# Designing a nanobody against a Bacillaceae ATPase

How does a binder cover a surface that is both greasy and charged? The site on this ATPase from Bacillaceae is mostly helical, and it sets leucine, isoleucine and proline beside aspartate, glutamate and arginine. Burying the nonpolar groups is generally favorable, but a charge that loses its water needs a partner in return.

The target sequence is: MLTISNLTYHIANKGYLFQNVTLSVQPGEIVGLTGHSGIGKSTFAKVVAGYLTPDEGTINRVQNKRQPHPVQLIWQHPEQAVNPKWRIKKVLEEAGPIDDEWLERLQIHSSWLKRFPDQLSGGELQRICIARCLMTRPDFIIADEITTMLDPITQADIWDVLRQIAKTESIGILAISHHYELLERLTDRTLSFETLSKK

The starting binder, a 121-residue nanobody, is: QVQLVESGGGLVQAGGSLRLSCAASGYTYSFYIMGWFRQAPGKEREGVAAMQIEYDLLLYADSVKGRFTISRDKGKNTVYLQMDSLKPEDTATYYCAARGYGGRVFGPFQWGQGTQVTVSS

Residues are numbered sequentially along each chain, not by an antibody scheme. All structures and binding effects here are model predictions, and experiments might show something different. Each mutant is made from, and compared with, the best design so far, called the reference.

## Ala50 to Tyr

Does Ala50 to Tyr make the binder less effective at binding the target? Yes, it is predicted to be less effective. The binder's Ala50, in CDR2, rests against the target's Pro152 and Ile153. With tyrosine there, the model cannot place the binder reliably. A methyl group already reaches the target, so a phenol ring probably has too little room. Alanine stays.

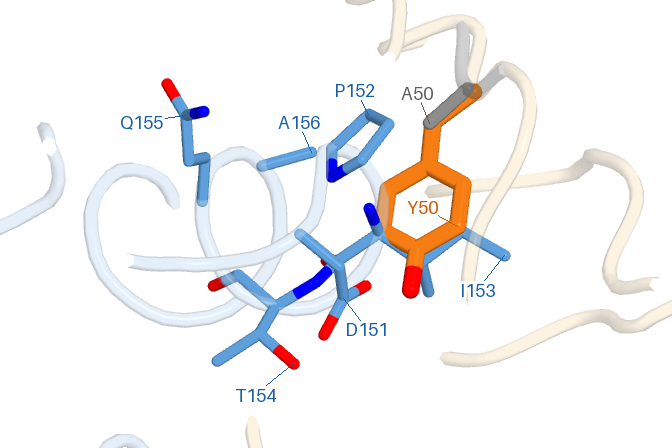
Ala50 to Tyr, laid onto the earlier design's pose near the target's Pro152 and Ile153, with the old side chain gray, the new one orange and target residues blue. Here and below, any dashes link polar atoms that lie close in one sampled model; the discussion ignores those that don't recur across predictions.

## Tyr55 to Val

Might the Tyr55 to Val mutant be expected to bind more poorly? No; it should bind better. In CDR2, the binder's Tyr55 hydrogen-bonds to the target's Arg163 and lies against that residue and Leu186. Valine gives these up and touches the target's Arg185. Elsewhere, the binder's Phe106 leaves the target's Asp160, while the binder's Arg104 loses both a salt bridge to the target's Glu101 and an unfavorable closeness to its Arg105.

The contacts do not clearly explain the gain, though a compact side chain may let the loop settle more comfortably. This mutant becomes the reference.

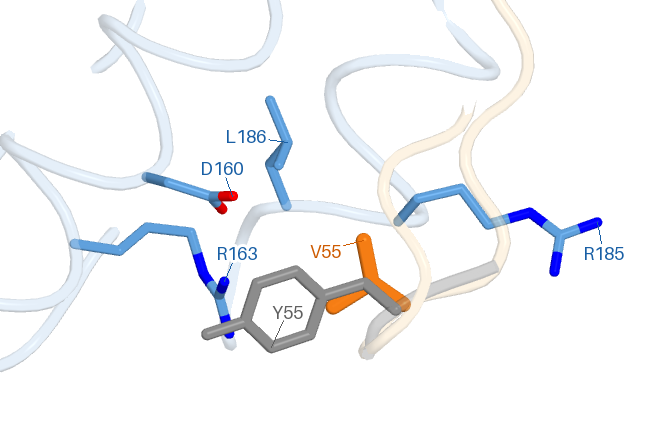
Tyr55 to Val, with the target's Asp160, Arg163, Arg185 and Leu186.

## Phe109 to Tyr

How would you rate Phe109 to Tyr as a change to binding? Very harmful, according to the prediction. The binder's Phe109, in CDR3, meets the target's Gln107, Ile153 and Asp157. Tyrosine keeps only Ile153, and the binder's Phe106 also loses touch with the target's Gln164. The added hydroxyl may lack space or a partner, forcing the ring to shift. Phenylalanine is kept.

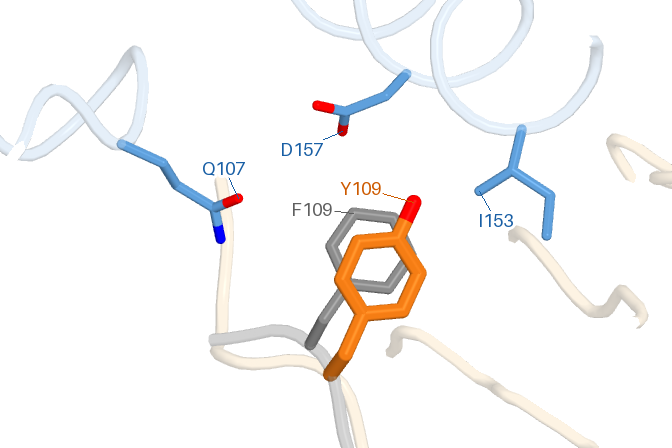
Phe109 to Tyr, with the target's Gln107, Ile153 and Asp157.

## Arg104 to Leu

Does changing the binder's Arg104 to Leu weaken binding? Yes, the predicted loss is large. Neither side chain at this CDR3 position holds a lasting contact with the target. The mutant even adds contacts: the binder's Val105 touches the target's Glu104, and the backbone of the binder's Phe106 hydrogen-bonds to the target's Gln107.

These contacts do not account for the loss. Arginine may help shape the loop or complement the target's acidic residues from a distance, and it stays.

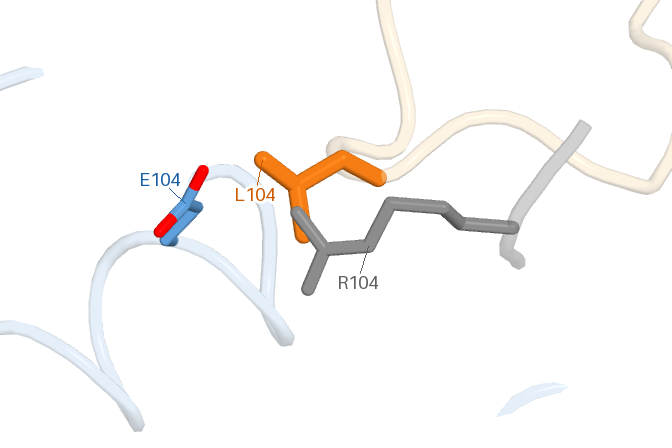
Arg104 to Leu, with the old binder laid onto the new pose and the target's Glu104 drawn.

## Phe109 to Thr

Should we expect the Phe109 to Thr mutant to bind more poorly? Yes, poorer binding is expected. Threonine loses the ring's contacts with the target's Gln107, Ile153 and Asp157. Other CDR3 residues gain some: the binder's Arg99 hydrogen-bonds to the target's Gln107, its Arg104 pairs with the target's Glu101, and its Val105 touches the target's Glu104.

Those gains apparently cannot replace the ring. Since tyrosine also fares worse, the spot seems to suit a large side chain with no polar tip. The reference is unchanged.

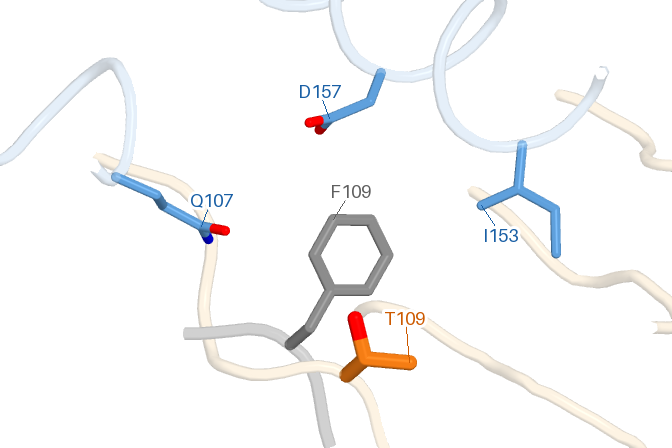
Phe109 to Thr, with the target's Gln107, Ile153 and Asp157.

## Ala50 to Ile

What is your rating of Ala50 to Ile? Most likely very harmful to binding. Alanine's fit against the target's Pro152 and Ile153 gives way to a complex with no dependable arrangement. Isoleucine is nonpolar like those neighbors, but it is branched and much larger than alanine. Together with the tyrosine mutant, this suggests that space is the limit, and alanine remains.

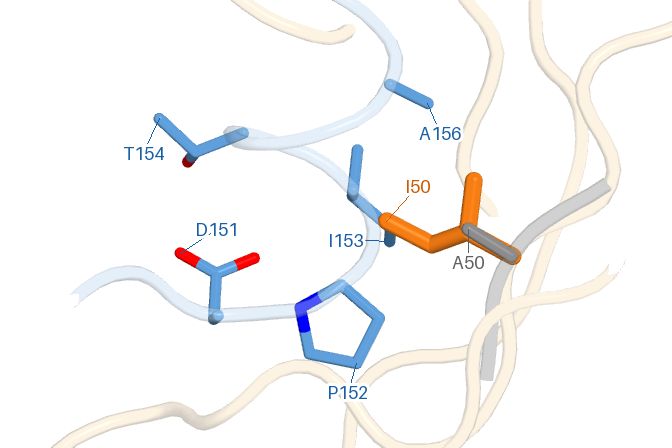
Ala50 to Ile, laid onto the earlier design's pose near the target's Pro152, Ile153 and Ala156.

## Leu57 to Ile

Does Leu57 to Ile leave the binder less effective? Yes, far less effective in the prediction. The binder's Leu57, in CDR2, nestles among the target's Leu182, Arg185 and Leu186. With isoleucine, the binder's position becomes uncertain. The two side chains have the same atoms, but isoleucine branches nearer the backbone, which may spoil the fit or strain the loop. Leucine is retained.

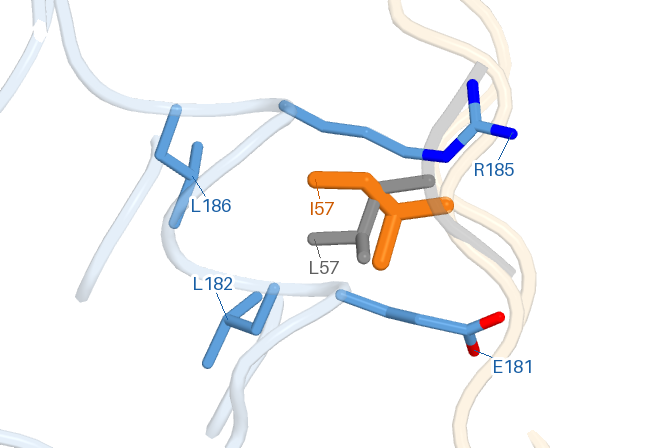
Leu57 to Ile, with the target's Glu181, Leu182, Arg185 and Leu186.

## Leu59 to Asn

Might the Leu59 to Asn mutant bind more poorly? Yes, much poorer binding is expected. The binder's Leu59, also in CDR2, covers the target's Pro152, Gln155 and Ala156, whereas the mutant yields no trustworthy complex. Asparagine is roughly similar in shape, but its amide needs hydrogen bonds that proline and alanine side chains cannot supply. Lost nonpolar coverage is a plausible cause, and leucine stays.

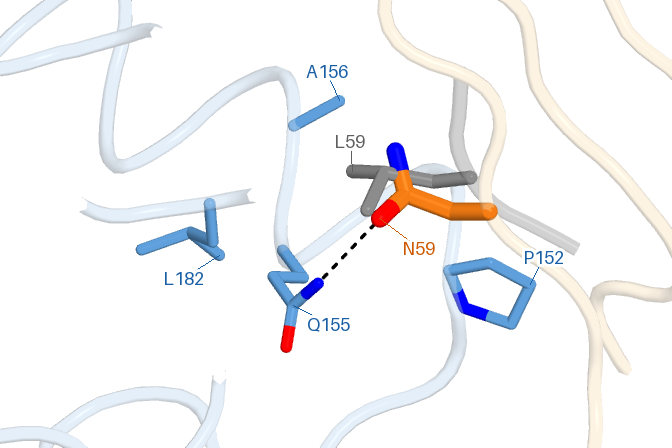
Leu59 to Asn, with the target's Pro152, Gln155, Ala156 and Leu182.

## Leu57 to Phe

How does Leu57 to Phe rate as a modification? Very harmful to binding, most likely. Where leucine sits against the target's Leu182, Arg185 and Leu186, phenylalanine leaves the model unsure how the proteins meet. Both this ring and isoleucine are hydrophobic, so greasiness alone appears insufficient. The position probably depends on leucine's shape, and the reference keeps it.

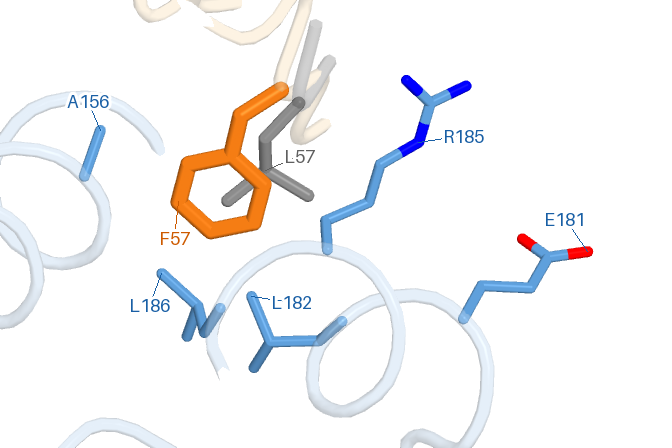
Leu57 to Phe, with the target's Ala156, Glu181, Leu182, Arg185 and Leu186.

## Phe106 to Leu

Does Phe106 to Leu make the binder less effective? No; it is predicted to be about equally effective. The binder's Phe106, in CDR3, leans on the target's Arg105, Val161 and Gln164, while leucine only grazes the target's Arg105 and Gln107. Losing that packing costs little, which suggests that this ring is not a main anchor. With no clear gain, the mutation is not carried forward.

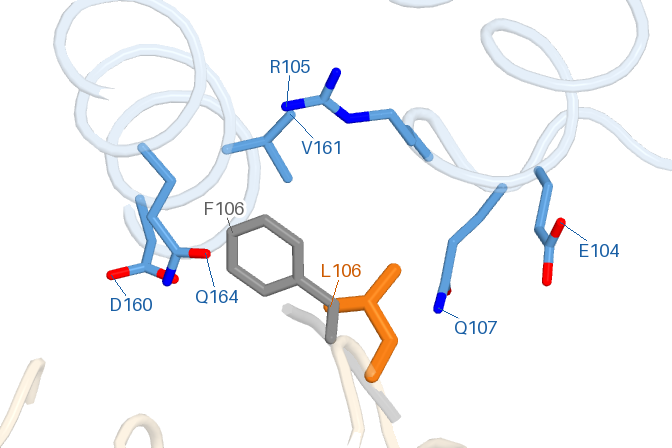
Phe106 to Leu, with the target's Arg105, Gln107, Val161 and Gln164 among the residues drawn.

## Arg99 to Ala

Would you expect the Arg99 to Ala mutant to bind more poorly? Yes, it should bind far more poorly. From CDR3, the binder's Arg99 forms a salt bridge with the target's Asp157 and a hydrogen bond to the backbone of the target's Arg105. Alanine can do neither, and no convincing placement of the binder emerges. Arginine's long reach and charged tip probably tie these parts of the site together, and it is kept.

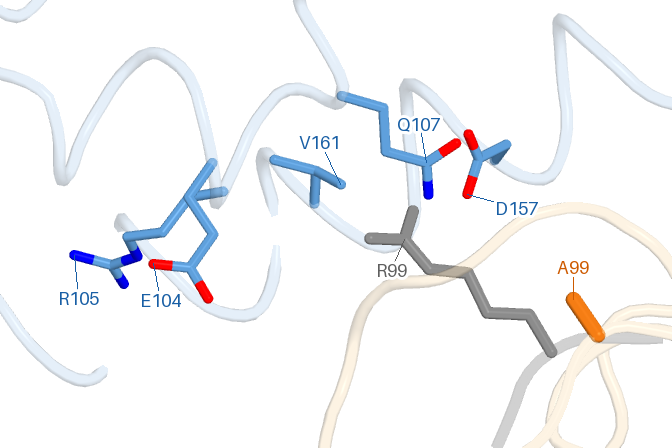
Arg99 to Ala, with the target's Glu104, Arg105, Gln107, Asp157 and Val161.

## Phe106 to Tyr

How would you judge Phe106 to Tyr for binding? Beneficial, most likely. Of phenylalanine's contacts with the target's Arg105, Val161 and Gln164, tyrosine retains only Arg105. The binder's Val55 also comes to touch the target's Arg163.

The contacts offer no clear reason for the improvement. Leucine's neutral result suggests that close packing matters little here, and a hydroxyl may simply suit the polar surroundings. This mutant becomes the reference.

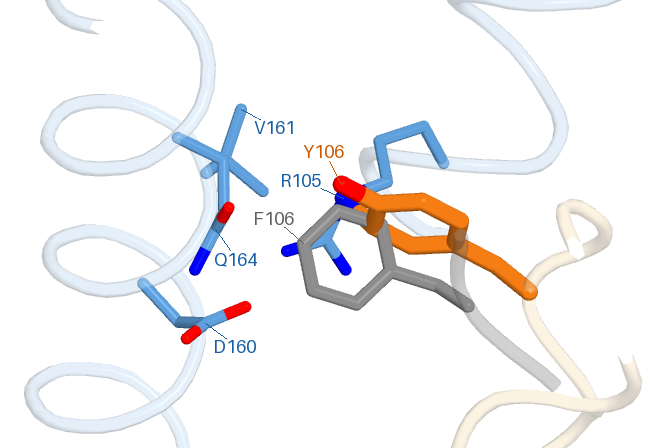
Phe106 to Tyr, with the target's Arg105, Asp160, Val161 and Gln164.

## Arg99 to Thr

Does Arg99 to Thr reduce the binder's hold on the target? Yes, the computed reduction is large. In the current reference, the binder's Arg99 pairs with the target's Asp157, lies along its Gln107 and hydrogen-bonds to the backbone of its Glu104 and Arg105. Threonine makes no persistent contact, and the binder's Val55 slips off the target's Arg163. Like alanine, threonine is short and uncharged, so a hydroxyl seems no substitute for reach and charge. Arginine stays.

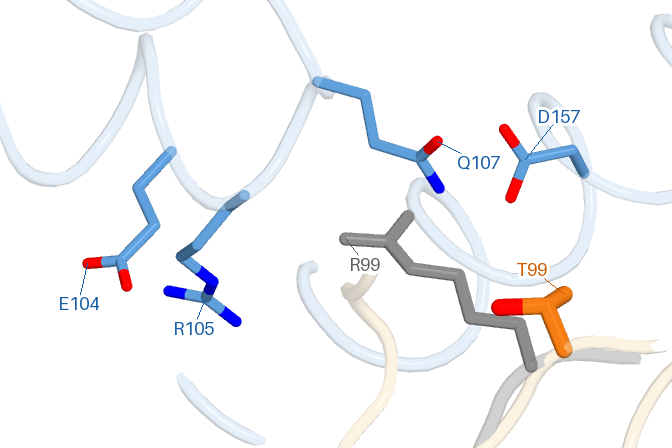
Arg99 to Thr, with the target's Glu104, Arg105, Gln107 and Asp157.

## Tyr32 to Arg

Is the Tyr32 to Arg mutant likely to bind more poorly? No; better binding is expected. The binder's Tyr32, in CDR1, hydrogen-bonds to the target's Asp157 and touches its Asp160. Arginine trades that hydrogen bond for a salt bridge with Asp160 and also reaches the target's Gln164. The binder's Ile33 gains contact with Asp160, while its Val55 leaves the target's Arg163.

A positive partner for Asp160 is the likely benefit, especially as the target's Asp157 already has the binder's Arg99. This mutant is the new reference.

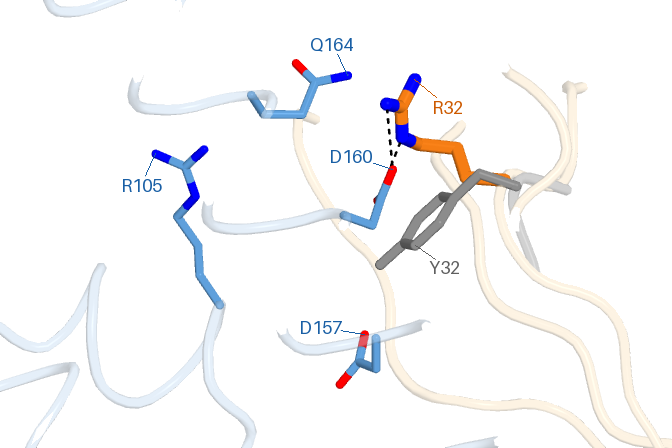
Tyr32 to Arg, with the target's Arg105, Asp157, Asp160 and Gln164.

## Gly107 to Leu

Where would you place the binder's Gly107 to Leu, between helpful and harmful? Most likely neutral for binding. Neither residue at this CDR3 position stays in contact with the target, so the added hydrophobic group presumably has no target surface to bury. Glycine is retained.

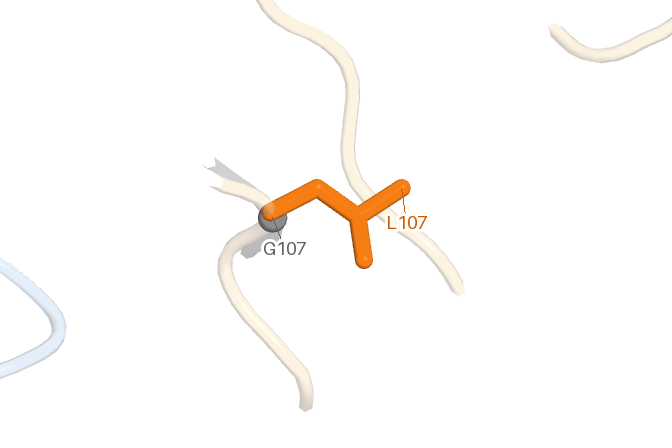
Gly107 to Leu, with no target residue close enough to be drawn.

## Leu58 to Pro

Does Leu58 to Pro render the binder less effective? No; the prediction is about the same. The binder's Leu58, in CDR2, has no sustained target contact, and proline only brushes the target's Glu181. The backbones of the binder's Val55 and Asp56 gain hydrogen bonds to the target's Arg185, while the binder's Gln52 shifts its packing from the target's Asp160 to Ala156. The loop seems to accommodate proline without net benefit, so the reference stands.

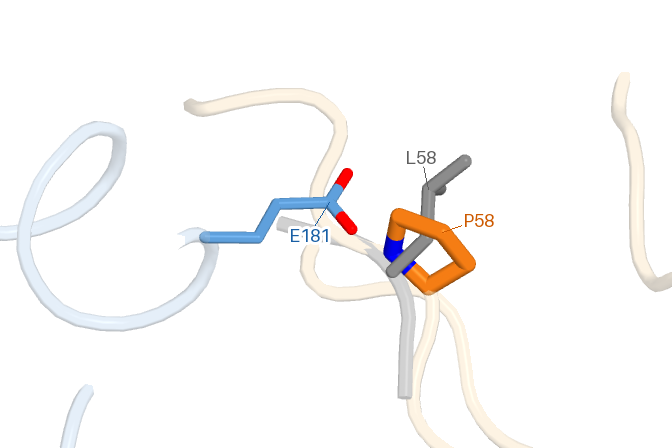
Leu58 to Pro, with the target's Glu181.

## Leu59 to Tyr

Might the Leu59 to Tyr mutant be expected to bind more poorly? No; binding should be similar. Tyrosine preserves leucine's contacts with the target's Pro152, Gln155 and Ala156 and extends to its Trp159. The binder's Gln52 also touches Trp159 but loses its hydrogen bond to the target's Asp160, and the binder's Val55 moves from the target's Arg185 to Arg163.

These gains and losses may cancel. Unlike asparagine, tyrosine offers a broad nonpolar face, which appears to be what this position needs. Leucine stays.

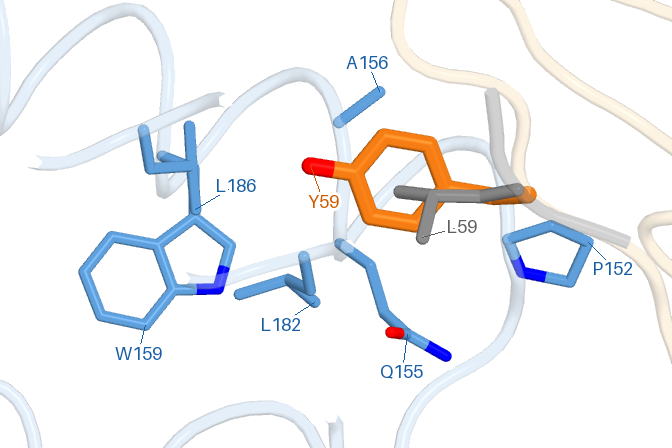
Leu59 to Tyr, with the target's Pro152, Gln155, Ala156 and Trp159 among the residues drawn.

## What this target wants from a binder

The best design carries Tyr55 to Val, Phe106 to Tyr and Tyr32 to Arg. It is predicted to bind far better than the starting nanobody, and its interface is modelled with confidence.

Its sequence is: QVQLVESGGGLVQAGGSLRLSCAASGYTYSFRIMGWFRQAPGKEREGVAAMQIEVDLLLYADSVKGRFTISRDKGKNTVYLQMDSLKPEDTATYYCAARGYGGRVYGPFQWGQGTQVTVSS

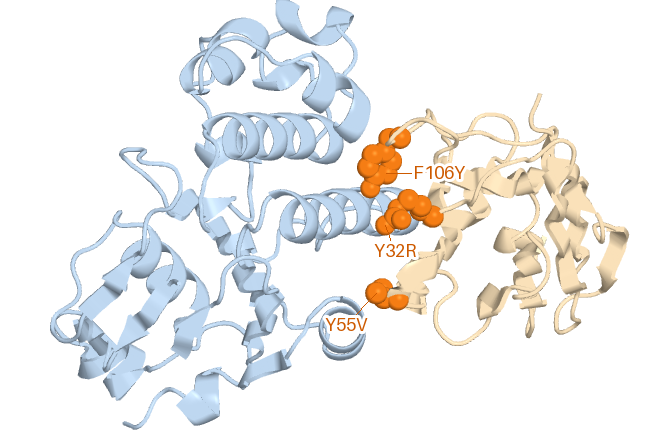
The whole final complex, with the target pale blue, the binder pale orange and the side chains that differ from the start as orange spheres.

The predictions favor closely fitted nonpolar side chains over the target's greasy patches. Around the target's Pro152, Ile153 and Ala156, that means a small residue at binder position 50, phenylalanine at 109, and a sizeable nonpolar surface, leucine or tyrosine, at 59. The binder's Ile33 and framework Phe37 also contact this region, though neither is tested. Against the target's Leu182, Arg185 and Leu186, leucine is preferred at binder position 57.

For the target's acidic residues, the predictions favor long, positive partners: the binder's Arg99 for Asp157 and its Arg32 for Asp160. They also favor valine at binder position 55 and tyrosine at 106, for less certain reasons. In the final model, the binder's Tyr106 and Gln52 both hydrogen-bond to the target's Asp160, and the binder's Glu54 pairs with the target's Arg163 despite lying near Asp160.

In the binder, the predictions argue against bulk at 50, a different hydrophobic shape at 57, a small polar residue at 59, a short neutral one at 99 and a hydroxyl-bearing one at 109. Binder positions 58 and 107 tolerate the mutations tried, but leucine in place of the binder's Arg104 is costly, so a residue without steady target contact is not necessarily free to change.